A binder for this site on the HTH cro/C1-type domain-containing protein from Clostridium faced a mixed surface. Helices and loops presented nonpolar side chains to be covered, alongside charges and backbone groups that need polar partners once water is displaced. The structures and binding outcomes described here were all computed, not measured.

Target sequence: MLSAEKMKHLRLLHGISQVELGKEMGISKNLISMVENRKQNYTQEWHDKYINAIYKVAAEKKKEILKSNDIQEIEEKAEETKKNLEKETKK

Starting nanobody: DVQLVESGGGVVQPGGSLRLSCVASGYPVIFLETGWYRQAPGKEREKVAHIDLFGFISYADSAKGRFTISRDESKNTVYLQMNSLRPEDTAAYYCRAYEDLTDTDYWGQGTLVTVSS

Backbone model:
Amino acid sequence: MLSAEKMKHLRLLHGISQVELGKEMGISKNLISMVENRKQNYTQEWHDKYINAIYKVAAEKKKEILKSNDIQEIEEKAEETKKNLEKETKK
Amino acid sequence: DVQLVESGGGVVQPGGSLRLSCVASGYPVIFLETGWYRQAPGKEREKVAHIDLFGFISYADSAKGRFTISRDESKNTVYLQMNSLRPEDTAAYYCRAYEDLTDTDYWGQGTLVTVSS
Repeated sequence: MLSAEKMKHLRLLHGISQVELGKEMGISKNLISMVENRKQNYTQEWHDKYINAIYKVAAEKKKEILKSNDIQEIEEKAEETKKNLEKETKK
Repeated sequence: DVQLVESGGGVVQPGGSLRLSCVASGYPVIFLETGWYRQAPGKEREKVAHIDLFGFISYADSAKGRFTISRDESKNTVYLQMNSLRPEDTAAYYCRAYEDLTDTDYWGQGTLVTVSS
């Protein structure tokens, strides 16, 4: 079981806000803050849920980044093709 | 939107056992504060067993040592194992779930437990 300080550092390492994590866990950011600041005790079960929620949110963020890069790359290629123009190929 | 459906109630002799089930839908039960309440005819509804948001379990004095609350994440279900049943345990038993983020209580329809010789 990670300490409250180490759990907080793990969340921050993944760039996840307390609001984002709270949305995944169904709890307010205030309750997450209380745990991270050692103002609320928790069980091993809850600790494991916190860790799993971190990795789930991190995976979703990575998915969104990859989708955006793919779309942006497609748009850039389409713009380059248009600028090269001599070809009548169009989108 | 969470929906709760209880089952497992029935008629049992004193000293018998029953296991109540509460199947949740719409949200993972492990992220909810969950509990069992009961109401006998002419009495106020009372807490029997409870798992808080941080995983800590508590029981009413009348249930300690005889009843066990648990959860099964894979079935999204909360259980109440009731052993050494007494006539005084006769009541309608209700599942409760609480979602902190929305400050919302959810209740099942209840399941009847009768302990009679």

Numbering runs sequentially along each chain rather than by an antibody scheme. Initially, the binder's CDR1 loop lay against target Met25, Gly26 and Lys49. CDR2 met target Leu31, Val35 and the stretch from Gln40 to Trp46, while CDR3 reached the target loop from Gly26 to Ser28. Each trial edited the best design so far, called the parent.

Trial 1, Phe31→Met + Leu53→Ala, ranked better and became the parent. Binder Phe31 had rested against target Met25 and Lys49, whereas methionine only grazed Glu24 and Met25. Position 53 kept its backbone hydrogen bond to target Trp46, and binder Asp100 gained a hydrogen bond to target Ser28. That bond may have helped, but neither edit could be credited alone.

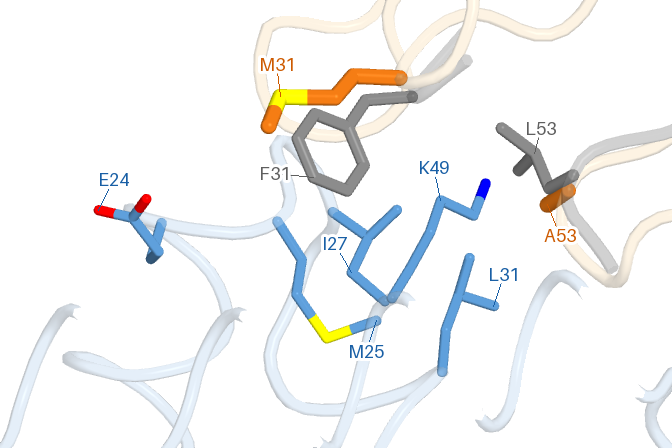
Phe31→Met + Leu53→Ala near target Met25, Ile27 and Lys49, with old side chains gray, new ones orange and target residues blue. Each close-up shows one of several predicted models, with close polar atoms joined by dashes; the description keeps to bonds found in a majority of the models.

Trial 2, Phe54→Gly + Phe56→Gly, ranked far worse. Binder Phe54 had nestled among target Leu31, Val35, Gln40 and Trp46, and Phe56 had lain along Asn41, Tyr42 and Thr43. The variant could not be placed reliably, probably because glycine removed both rings' buried surface and loosened the loop.

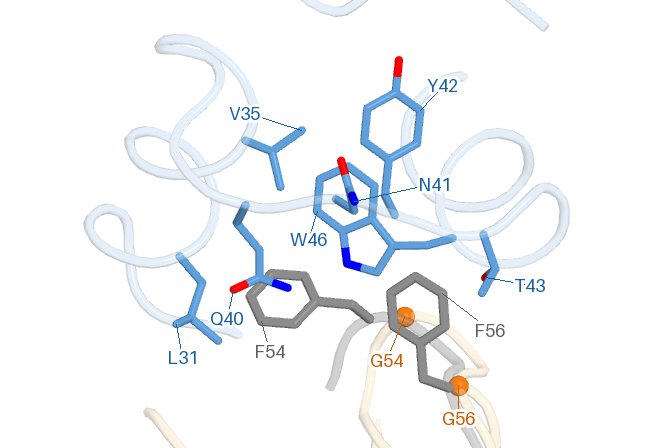
Phe54→Gly + Phe56→Gly laid onto the parent's pose, with target Leu31, Val35, Tyr42 and Trp46.

In trial 3, Asp100→Ala ranked far worse. The binder's aspartate had touched target Ile27 and Leu31 and hydrogen-bonded to Ser28, including its backbone. With alanine, no dependable binding arrangement emerged. A methyl group cannot accept hydrogen bonds, so this single edit suggested that the carboxylate anchored CDR3.

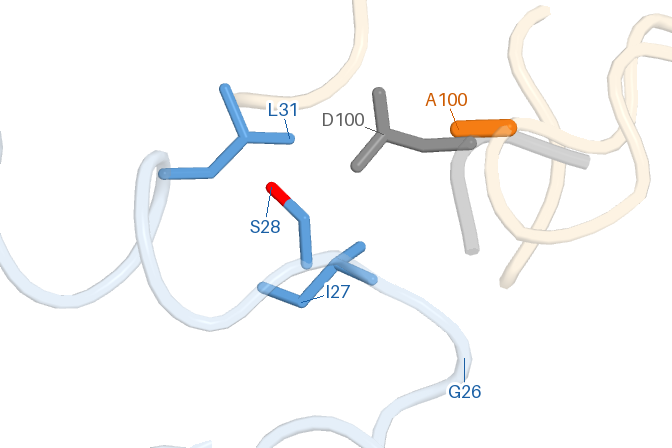
Asp100→Ala beside target Ile27, Ser28 and Leu31.

Asp103→Gly, in trial 4, ranked about the same and was not kept. Neither residue made a lasting target contact, which probably explains why this aspartate was dispensable while another in the same loop was not.

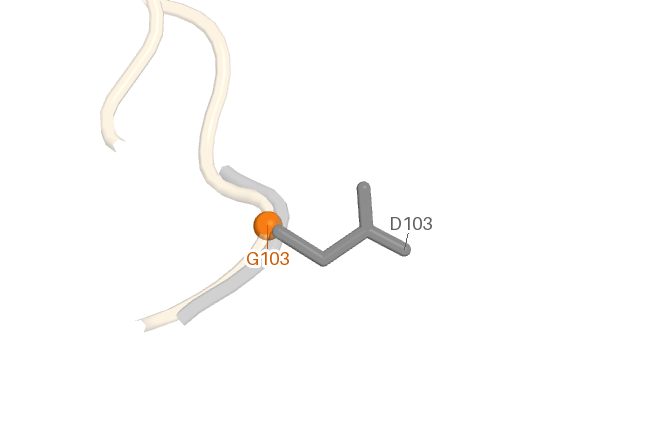
Asp103→Gly, with no target residue near enough to draw.

Trial 5 made Ile30→Val + Phe56→Asp and ranked far worse. Binder Ile30 had bonded to target Lys49 through its backbone, which valine could in principle also do, but the complex became uncertain. Replacing the ring along target Asn41 to Thr43 with a small, charged group was the likelier cause, though it was not tested alone.

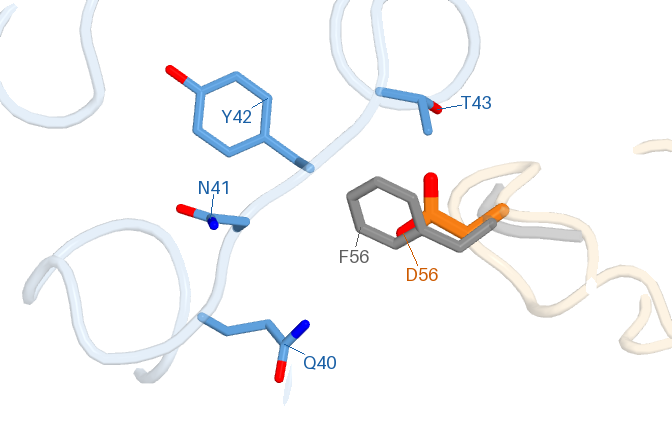
Phe56→Asp laid onto the parent's pose, with target Asn41, Tyr42 and Thr43.

With Phe56→Tyr, trial 6 ranked level with the parent, which stayed. Tyrosine preserved the contacts with target Asn41, Tyr42 and Thr43 and added a hydrogen bond to the Tyr42 backbone. That bond may only have repaid the cost of taking polar groups out of water.

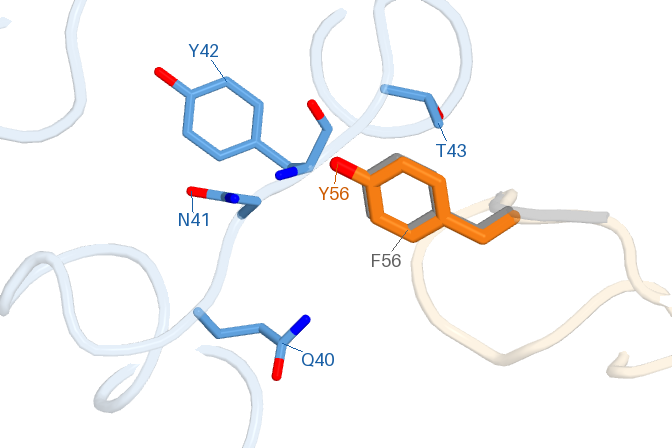
Phe56→Tyr alongside target Asn41, Tyr42 and Thr43.

Trial 7, Asp100→Phe, ranked far worse. The model no longer settled on a trustworthy complex. Although a ring might seem suited to target Ile27 and Leu31, it could not replace the hydrogen bonds to Ser28 and may have been too bulky.

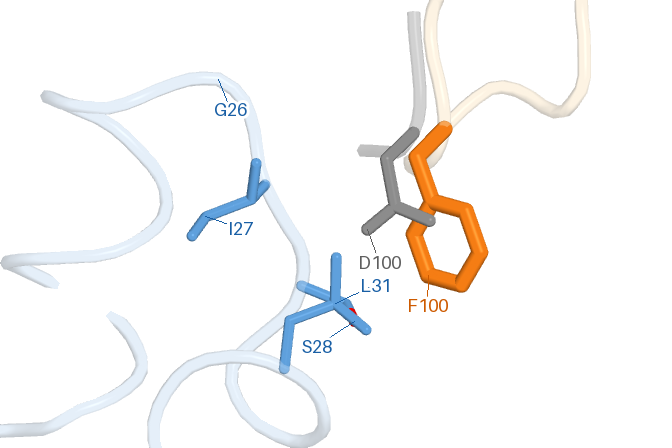
Asp100→Phe overlaid on the parent's pose, near target Ile27, Ser28 and Leu31.

In trial 8, Ile30→Leu + Phe54→Tyr ranked worse. Binder Leu30 retained the backbone bond to target Lys49. Binder Tyr54 kept the phenylalanine's contacts and added a hydrogen bond to the backbone of target Leu31. The contacts therefore did not explain the decline; burying a hydroxyl among largely nonpolar neighbours was one possible cost.

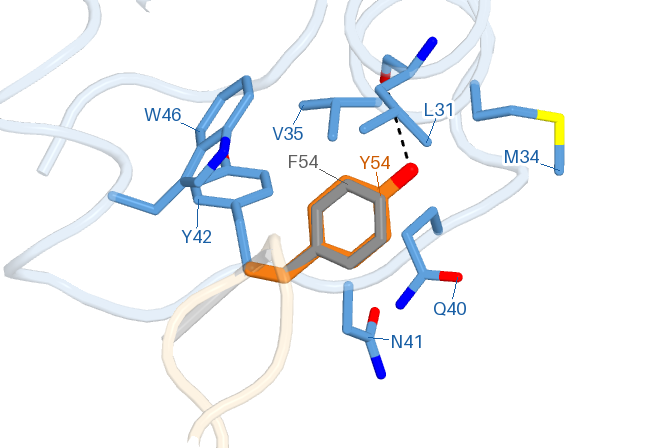
Phe54→Tyr among target Leu31, Val35, Gln40 and Trp46.

Ala53→Leu + Leu101→Phe ranked far worse in trial 9. Position 53 held its backbone bond to target Trp46. Binder Leu101 had touched target Lys23, Gly26 and Ile27, whereas phenylalanine traded Ile27 for Gly22 while keeping the backbone bond to Gly26. Losing that nonpolar partner may have mattered, although the paired edits left the cause open.

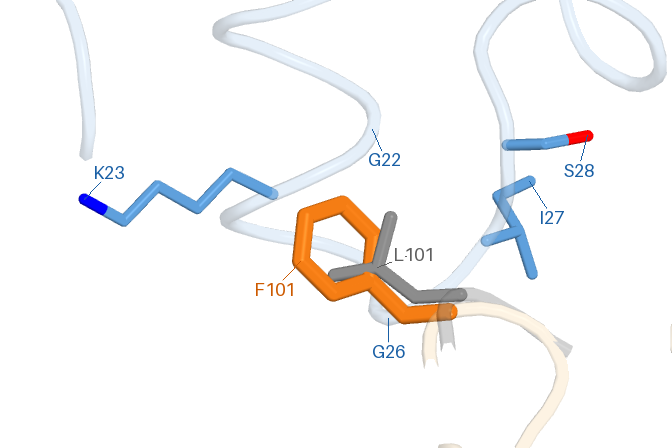
Leu101→Phe near target Gly22, Lys23, Gly26 and Ile27.

Trial 10, Asp100→Tyr + Leu101→Met, ranked far worse. Both parent residues had engaged the target loop around Ile27, and the variant had no reliable placement. Methionine is a fairly mild replacement for leucine, so the earlier single edits pointed toward loss of the aspartate.

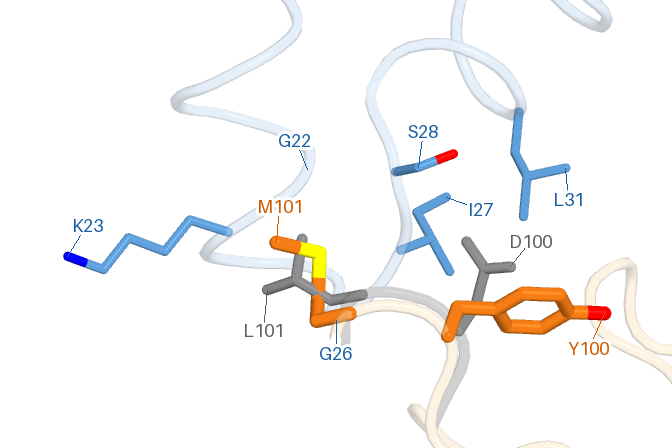
Asp100→Tyr + Leu101→Met beside target Gly26, Ile27, Ser28 and Leu31.

For trial 11, Gly55→Arg + Leu101→Ser ranked far worse. Binder Gly55 had only brushed target Thr43, while Leu101 had covered Lys23, Gly26 and Ile27. The new complex was too uncertain to interpret. Serine's smaller, polar side chain, arginine's bulk and charge, or both could have been responsible.

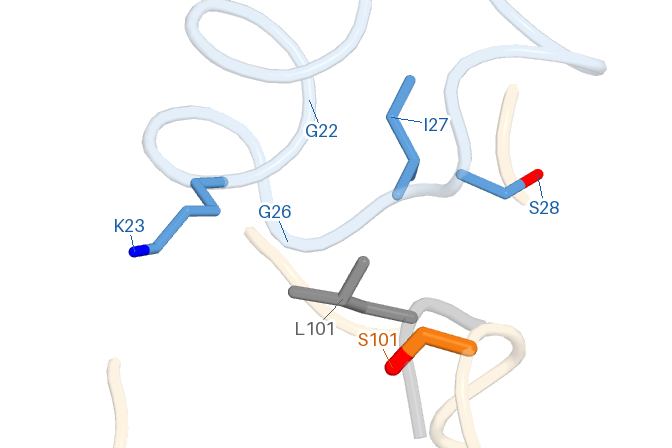
Leu101→Ser laid onto the parent's pose, with target Lys23, Gly26 and Ile27.

Trial 12 combined Gly55→Asn + Asp100→His and ranked far worse. No convincing binding geometry was found. Losing the aspartate's bonds to target Ser28 could account for this by itself, so the trial revealed little about binder position 55.

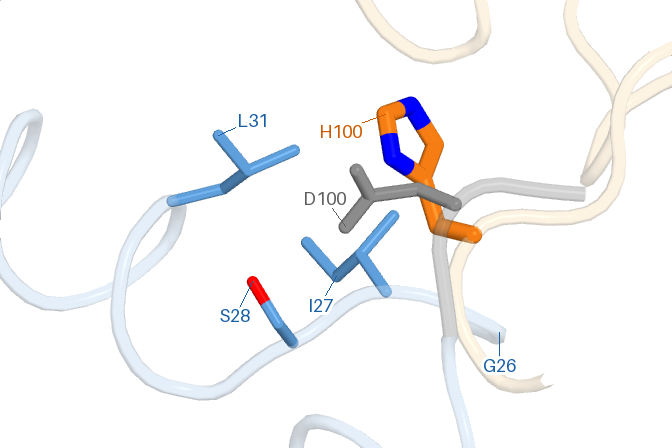
Asp100→His overlaid on the parent's pose, near target Ile27, Ser28 and Leu31.

In trial 13, Gly55→Tyr ranked better and was carried forward. Where glycine had scarcely reached target Thr43, tyrosine lay against Thr43, Glu45, Trp46 and Lys49. Binder Met31 also settled against target Met25 and Gly26, and binder Phe54 against target Tyr42. Backbone hydrogen bonds from binder Ile30 to target Lys49 and from binder Leu101 to target Gly26 were lost, but the added packing apparently outweighed them.

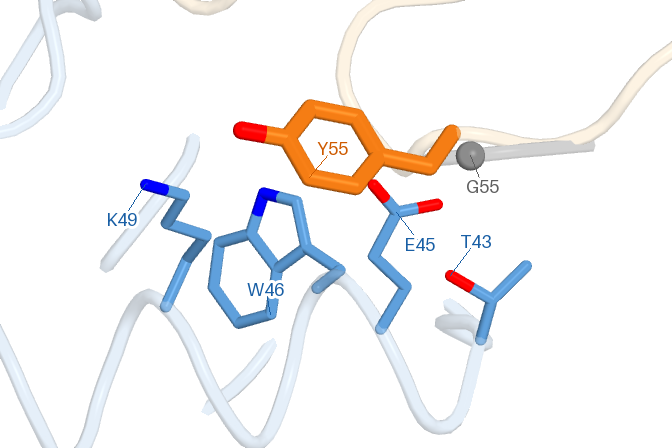
Gly55→Tyr with target Thr43, Glu45, Trp46 and Lys49.

Trial 14, Tyr27→Thr + Ala53→Leu, ranked better and supplied the new parent. Binder Tyr27 had only skimmed target Gly26, and threonine made no persistent contact. Leucine reached target Ile27 while keeping the backbone bond to Trp46, a plausible but unisolated source of the gain. Designs carrying Leu53 had fared worse in the comparisons of trials 1 and 9, so either the accompanying edits drove those results or leucine's value depended on its surroundings.

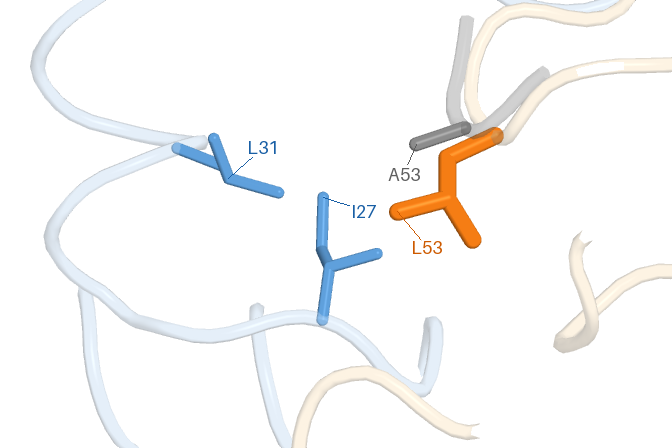
Ala53→Leu beside target Ile27 and Leu31.

Leu53→Tyr, in trial 15, ranked far worse. Tyrosine still touched target Ile27 and retained the backbone bond to Trp46, so the contacts offered no explanation. Its larger, more polar ring may have fitted the space poorly.

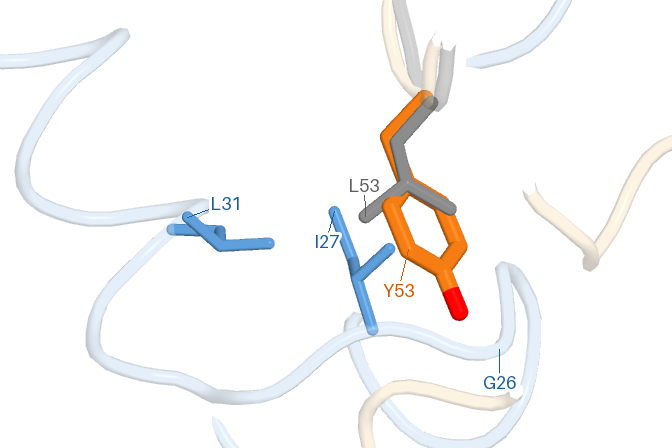
Leu53→Tyr near target Gly26, Ile27 and Leu31.

Trial 16, Leu53→Ser + Tyr55→Phe, ranked far worse. Serine kept the backbone bond to target Trp46 but lost contact with Ile27. Phenylalanine met the same target residues as tyrosine, and binder Arg71 gained a salt bridge to target Glu45. A small polar residue at 53 was a plausible cause, but the missing hydroxyl at 55 could not be excluded.

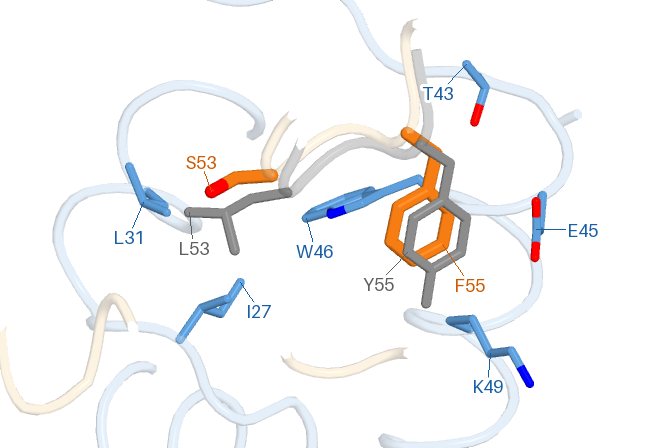
Leu53→Ser + Tyr55→Phe with target Ile27, Thr43, Glu45, Trp46 and Lys49.

The best design overall came from trial 14: DVQLVESGGGVVQPGGSLRLSCVASGTPVIMLETGWYRQAPGKEREKVAHIDLFYFISYADSAKGRFTISRDESKNTVYLQMNSLRPEDTAAYYCRAYEDLTDTDYWGQGTLVTVSS

It differed from the start by Tyr27→Thr + Phe31→Met + Gly55→Tyr, position 53 having returned to leucine. It ranked far better than the starting design, and its interface was predicted with confidence.

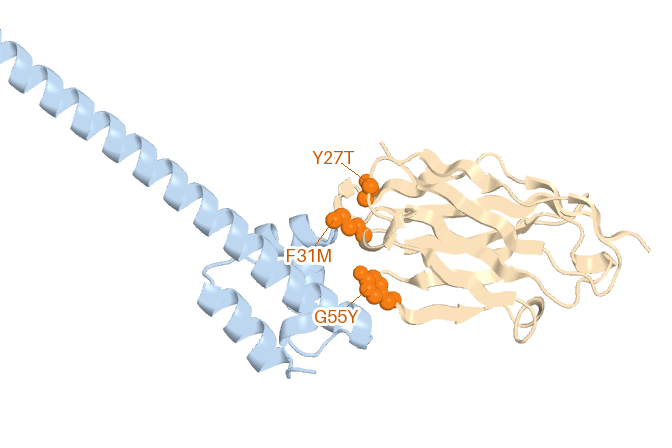
The final complex, with the target pale blue, the binder pale orange and side chains that differ from the start as orange spheres.

For this target, the predictions favored an aromatic CDR2: Phe54 against target Leu31, Val35 and Trp46, with its backbone bonded to Thr43; Tyr55 across target Thr43, Glu45, Trp46 and Lys49; and phenylalanine or tyrosine at 56 along target Asn41 to Thr43. In CDR3 they favored Asp100 as a compact hydrogen-bond acceptor for target Ser28. Leucines at binder positions 53 and 101 covered target Ile27, although their support came largely from paired edits. Binder Met31 met target Met25 and Gly26, while binder Ile30 touched target Lys49 and binder Glu73 formed a salt bridge with it, none of these being tested alone.

The predictions argued against replacing Asp100, stripping the rings from 54 and 56, or placing tyrosine at 53. More tentatively, they disfavored serine at 53 or 101, phenylalanine at 101 and tyrosine at 54. Beyond the aspartate anchor, well-fitted side-chain packing appeared more useful than extra hydrogen bonds or salt bridges.